User: A tyrosine on one of the target's strands lies against the second helix of my 68-residue minibinder. The target is an F-box domain-containing protein from Blattodea.

Target: MIPINTIDSFPDEILLEIFSYCRVEDLVLSIQHVNKRWKEVSQDPKLWKDLAFRPLKGTTDDFIRSVVEQAPMLRCLILSHEIDAPLLIDSLCTGCRDIQKLQFSSSQKLATSVLQKLRGEFPNIECLVLAVHEKYNLTYRLPRTIN

Starting binder: SDDEILNDKLEILMELAEELVESDDDEDIEDILDQIADIDKEIKKQLDKIMGISEGEGAEPTLTLPDN

Predicted complex (target, then binder):
């Protein structure tokens, strides 16, 4: 007779595996709020190493900002449509200051002030991708701050 | 303005990318790729200027166009 185990009885490694199949928005808006253990496992760097938040086209600016404000481990944000970039940068400053890659859509106009703030406020930013065409991305690699 | 320069160049790159996808003549494709490489380099120089990065410390231009 095999006993029925609750999800609480699983080792952290199994929980981590289960969480690796979740969408970023589910990890951020639901899973990390369940209890202290789930919060800690959902924020494991191994999980976020390869995850990207890629909101579907038509997702509101407010929803995107609410996710990034609650996503301390987010490393990669990929945008498929125009967004209010100054407000997005403010939300990133609040939530995920360790962002490494940011991709803007081809419809996005880029202001000097936004770009300067990205450089100045996000010490781990490595890569800015400009999705110029659906089959062509311009990848701009920033030198890391060595200090 | 620096914003206008950057965004005007990005628009040129987008137009070149559209021409590339629509082209089927080898000479036209080669010319478009050359123009893409030039504008890509110009955009990266403008980004370096905007972000206060010394010349040559950024990345070499990397142009990778997906085949369909």

Reply: That is Tyr140. Every target residue discussed here is numbered above 100, so lower numbers belong to the binder. All structures and binding effects are computed, not measured. Each variant is built on and compared with the reference, the best design so far.

User: Asn7 touches Lys109 and hydrogen-bonds to the Leu110 backbone, Ile36 meets Tyr136, and Leu63 has no lasting contact. Is predicted binding worse or better with N7H/I36M/L63F?

Reply: Far worse. The binder cannot be placed reliably, so contacts offer no explanation and no single edit can be blamed.

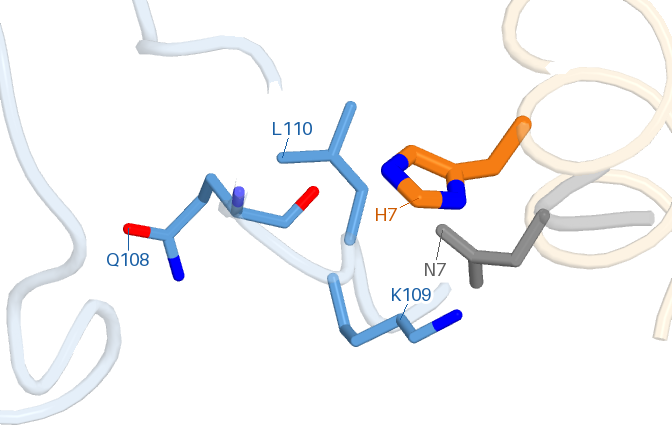
N7H overlaid on the earlier pose near Lys109 and Leu110, with the old side chain gray, the new one orange and target residues blue. Dashes in these pictures mark polar contacts in a single prediction; the text goes by what most predictions agree on, which may be fewer bonds.

User: Asp48 rests against Tyr140 and hydrogen-bonds to it through both side chain and backbone. What is the expected effect of D48I?

Reply: It is expected to diminish binding. Ile48 loses Tyr140 and the binder shifts, gaining a contact with Leu138 but losing others with His133 and Tyr136. Isoleucine's side chain cannot accept a hydrogen bond, which probably matters here.

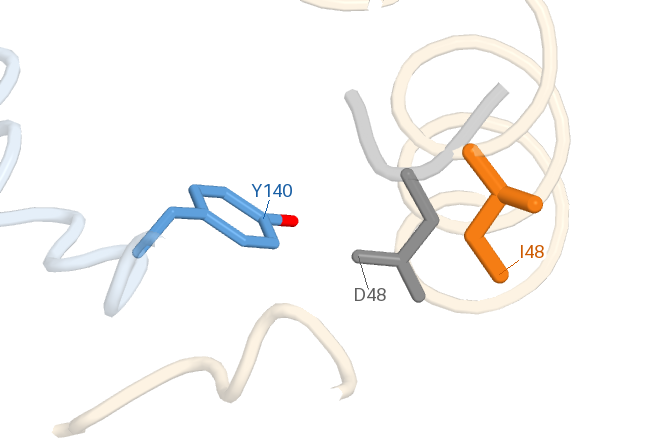
D48I beside target Tyr140.

User: Glu18 touches His133, Met51 nestles among Leu115, Arg119, Tyr140 and Leu142, and loop residue Glu57 has no regular partner. Is E18F/M51A/E57Y predicted to bind more strongly?

Reply: No, it appears to bind far more weakly, with no dependable placement. Alanine may leave Met51's pocket empty, though the other edits could contribute.

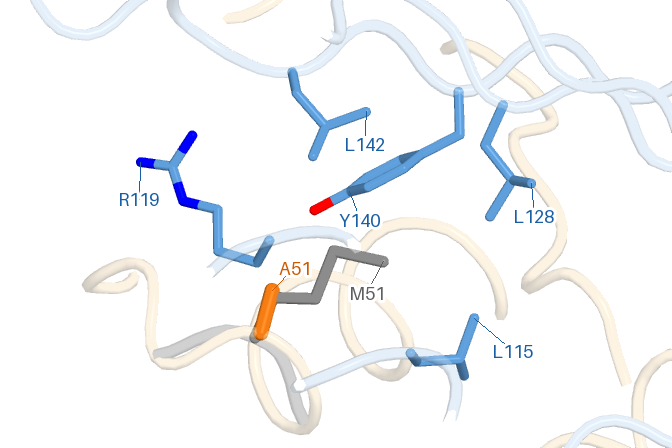
M51A overlaid on the earlier pose among target Leu115, Arg119, Tyr140 and Leu142.

User: Met14 in the first helix touches Val132, while Pro66 in the tail holds nothing consistently. Is modelled binding worse or better with M14K/P66L?

Reply: Better, and this becomes the reference. Lys14 keeps Val132 and hydrogen-bonds to the Ser106 backbone. Leu66 pairs backbones with Lys135 and lies against Lys135, Tyr136 and Asn137. Tyr136 also trades Leu13, Ile36 and Asp40 for Leu20 and Val21. Lysine's polar tip could help, as could the backbone NH that proline lacks.

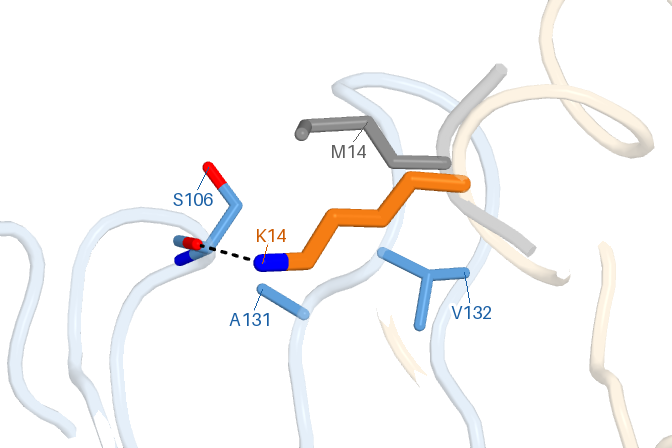
M14K beside target Ser106 and Val132.

User: Asp2 grazes Thr112, and Asn7 still meets Lys109 and the Leu110 backbone. What should I expect from D2E/N7D?

Reply: Essentially no effect on predicted binding, so the reference stays. Glu2 still grazes Thr112, while Asp7 loses the hydrogen bond and only brushes Lys109. That bond seems dispensable.

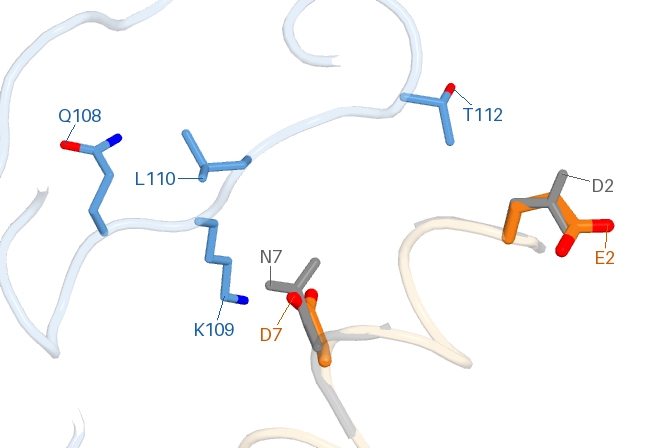
D2E/N7D near target Lys109, Leu110 and Thr112.

User: Asp3 touches Ala111 and hydrogen-bonds to Thr112, Leu47 meets Tyr140, and loop residue Glu55 has no stable contact. Is D3E/L47I/E55P predicted to bind more strongly?

Reply: Yes, it appears to, and all three edits carry forward. Glu3 touches Ala111 and Thr112 without the hydrogen bonds, Ile47 keeps Tyr140, and Pro55 stays unengaged. Leu10 gains Leu110, while Tyr140 loses Ile53 and its bond to the Asp48 backbone. Adjusted packing or a stiffer loop might help, but the contacts give no clear reason.

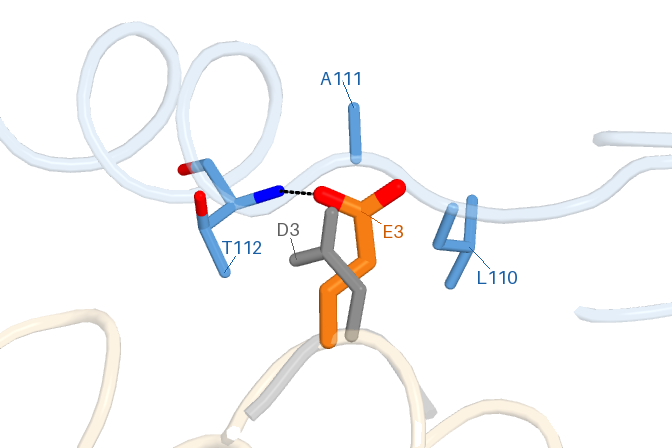
D3E beside target Ala111 and Thr112.

User: Ile53 in the loop touches Arg119 and Pro143, and Leu63 on the binder's strand now meets Tyr136. Is predicted binding worse or better with I53L/L63I?

Reply: Far worse. Both keep their partners, so the contacts do not explain it. Moving a side-chain branch may disturb the fit or the backbone.

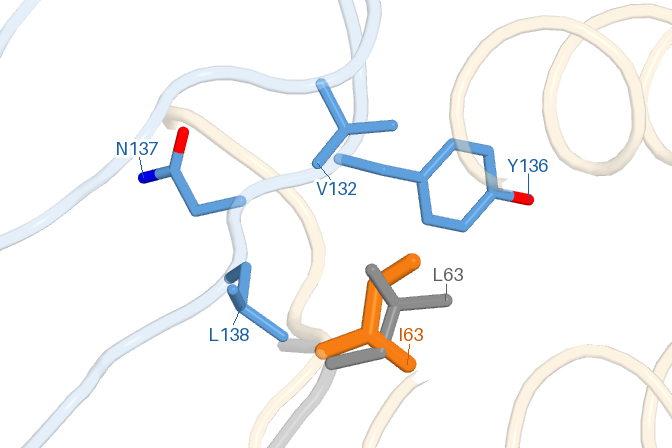
L63I near target Tyr136 and Leu138.

User: Glu3 lies against Ala111 and Thr112, and strand residue Leu65 against Lys135 and Tyr136. What is the expected effect of E3V/L65I?

Reply: It is expected to diminish binding greatly. Val3 loses Thr112, and Ile65 only skims its partners. Both branch close to the backbone and may reach these surfaces poorly, but their effects cannot be separated.

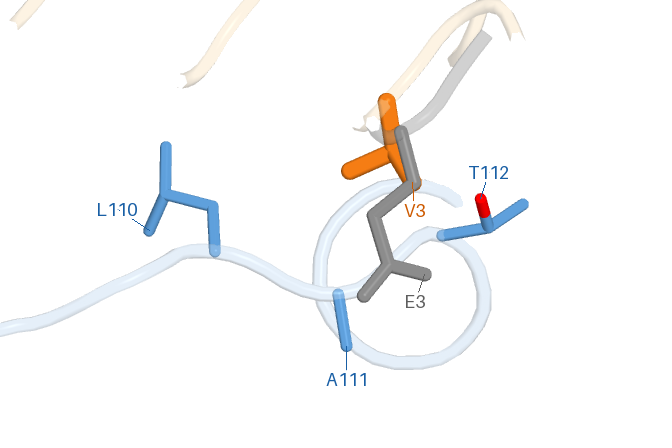
E3V beside target Ala111 and Thr112.

User: Pro61 on the strand touches Leu138. Is P61I predicted to bind more strongly?

Reply: Yes, it appears stronger and becomes the reference. Ile61 spans Leu138 and Tyr140. Nearby, Glu57 gains a salt bridge with Arg119, and Ala59 settles against Tyr140 and Pro143. Isoleucine suits a strand better than proline, so it probably steadies this segment while covering more hydrophobic surface.

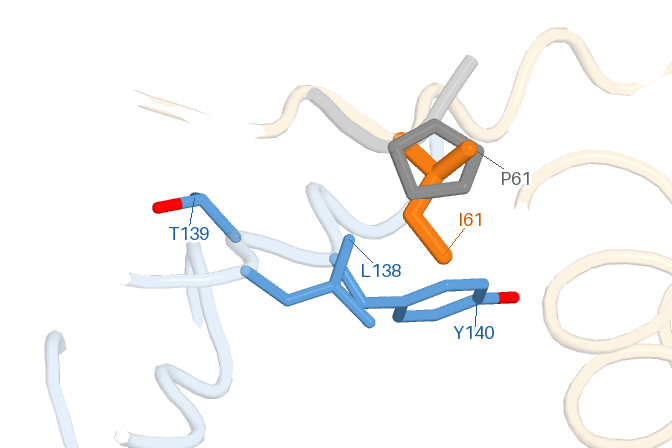
P61I beside target Leu138 and Tyr140.

User: With Ala59 now against Tyr140 and Pro143, is modelled binding worse or better with A59S?

Reply: Neither; it is about unchanged, and alanine stays. Serine keeps both contacts, suggesting that either small side chain fits.

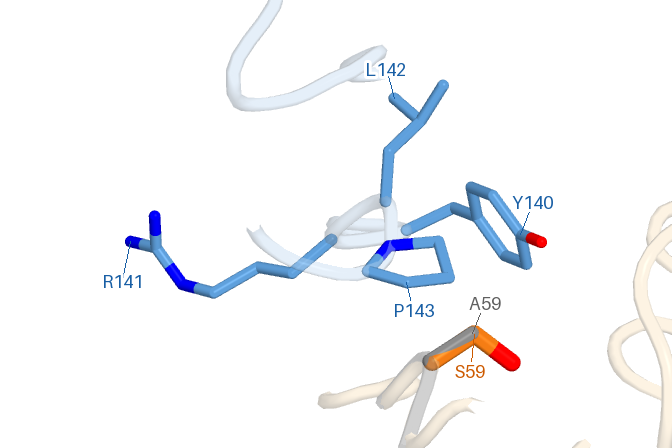
A59S beside target Tyr140 and Pro143.

User: In the first helix, Leu6 touches Leu110 and Ala17 touches His133. How is L6Q/A17V expected to affect binding?

Reply: It is expected to weaken it. Gln6 lets go of Leu110 and Asn7 loses its bond there, although Val17 keeps His133 and adds Tyr136. Losing leucine's hydrophobic contact is a plausible cause, but valine also suits helices less well than alanine.

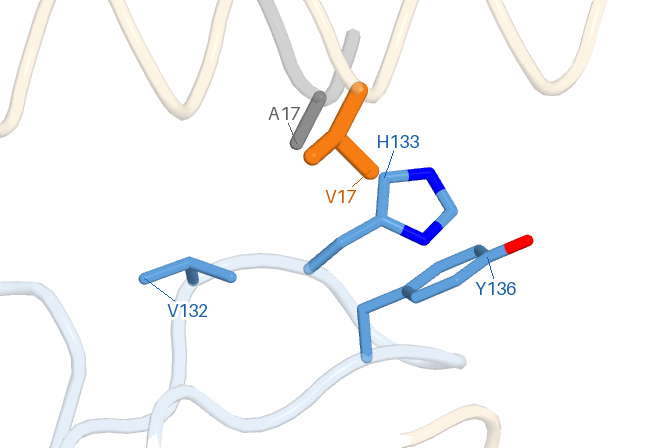
A17V beside target His133 and Tyr136.

User: Glu30 in the second helix has no persistent contact, while Glu57 pairs with Arg119 and touches Pro143. Is E30K/E57Q predicted to bind more strongly?

Reply: No, it appears comparable and is not kept. Lys30 stays unengaged, and Gln57 retains Pro143 without the salt bridge, which therefore seems to add little.

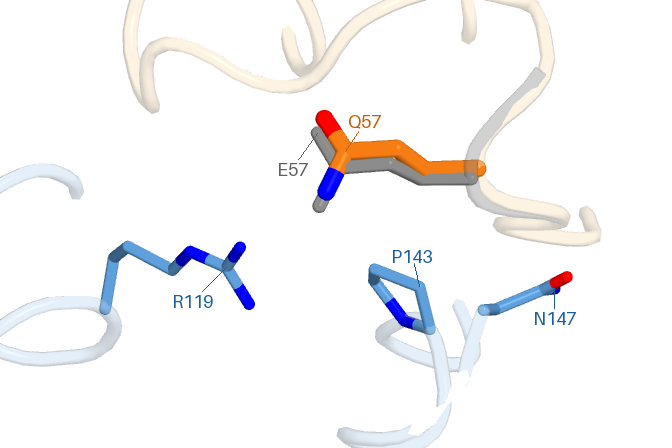
E57Q near target Arg119 and Pro143.

User: Met51 in the second helix still sits among Leu115, Arg119, Tyr140 and Leu142. Is predicted binding worse or better with M51E?

Reply: Far worse, and no reliable complex emerges. Despite the nearby arginine, burying a carboxylate in this largely hydrophobic pocket is probably too costly.

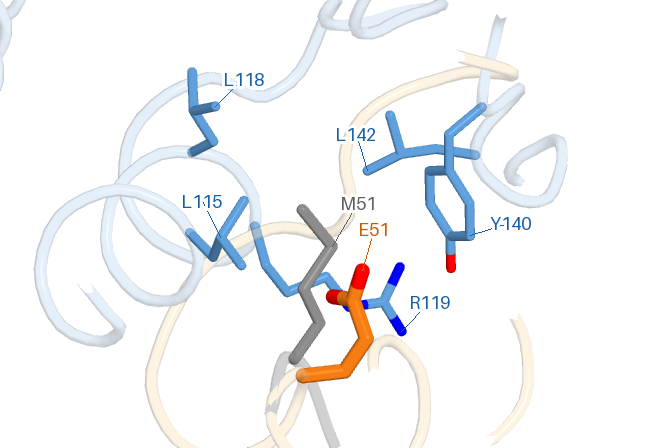
M51E overlaid on the earlier pose among target Leu115, Arg119, Tyr140 and Leu142.

User: Leu10 touches Leu130, and Thr64 pairs backbones with Asn137. What is the expected effect of L10F/T64N?

Reply: About none, so the reference stands. Phe10 adds Val132, and Asn64 keeps the pairing and hydrogen-bonds to Thr139. However, Leu6 loses Leu110, and Ala17 and Glu18 lose His133, so gains and losses may cancel.

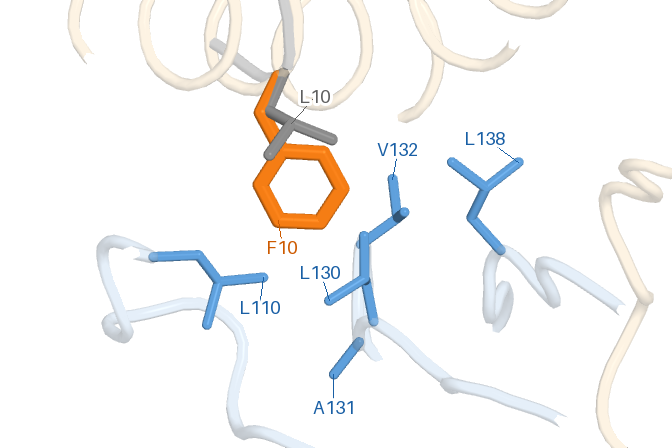
L10F near target Leu130 and Val132.

User: Lys14 holds Ser106 and Val132, Glu57 meets Arg119 and Pro143, and Glu60 pairs backbones with Arg141. Is K14A/E57L/E60Q predicted to bind more strongly?

Reply: No, it appears far weaker. Ala14 loses Ser106 and only grazes Val132 and His133, Leu57 keeps just Pro143, and Gln60 preserves the pairing. Since the salt bridge seems dispensable, shortening Lys14 is the likeliest cause, though it is not tested alone.

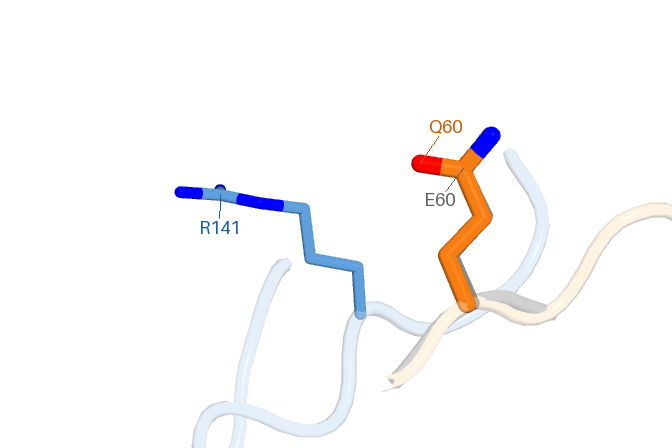
E60Q beside target Arg141.

User: Asp48 still hydrogen-bonds to Tyr140 through its side chain. Is modelled binding worse or better with D48E?

Reply: Far worse. Glu48 loses Tyr140, and so does Met51. The charge is unchanged, so the extra methylene probably misplaces the carboxylate. Together with D48I, this suggests a need for a short hydrogen-bond acceptor.

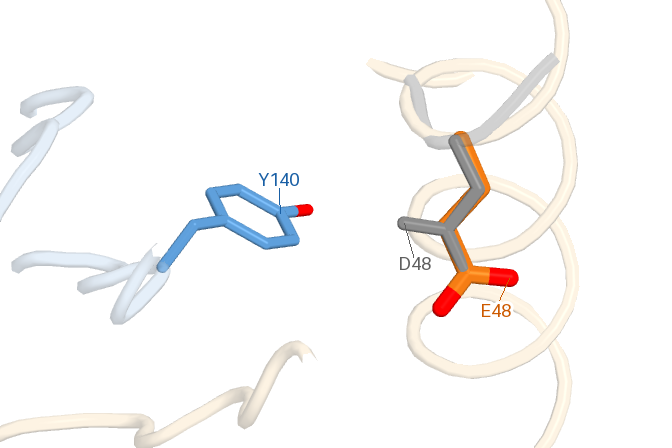
D48E beside target Tyr140.

User: Which design is best overall, and what does this target want?

Reply: The best carries D3E/M14K/L47I/E55P/P61I/P66L. It is predicted to bind far better than the start, with a confidently modelled interface.

Final binder: SDEEILNDKLEILKELAEELVESDDDEDIEDILDQIADIDKEIKKQIDKIMGISPGEGAEITLTLLDN

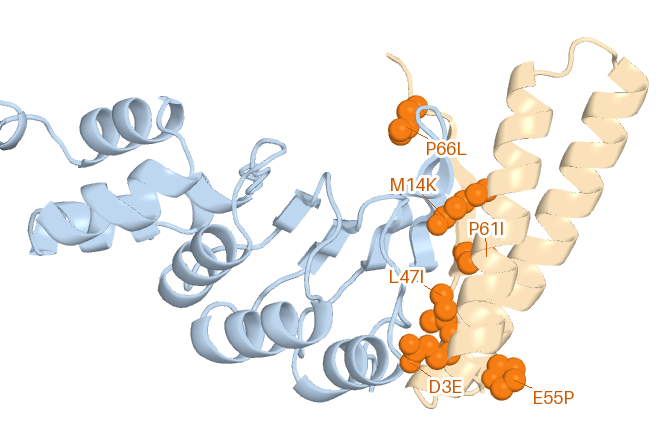
The final complex, with the target pale blue, the binder pale orange and side chains that differ from the start as orange spheres.

The predictions favor surrounding target Tyr140, with a short acceptor at Asp48, a long hydrophobic side chain at Met51 and a strand-friendly hydrophobic one at Ile61. Single edits support each of these.

They also favor binder residues 60 to 66 pairing backbones with target Lys135 to Arg141, with leucines at 63, 65 and 66 against Tyr136. In the first helix, they favor Glu3 reaching Thr112, hydrophobic Leu6 on Leu110, and a long, polar-tipped Lys14 spanning Ser106 and Val132. These preferences are less certain because they come from combined edits.

Positions 30, 57 and 59 appear tolerant of mild or surface edits. The predictions argue against a negative charge at 51, a longer or nonpolar side chain at 48, and proline at 61. Even swaps between leucine and isoleucine should not be assumed harmless at this interface.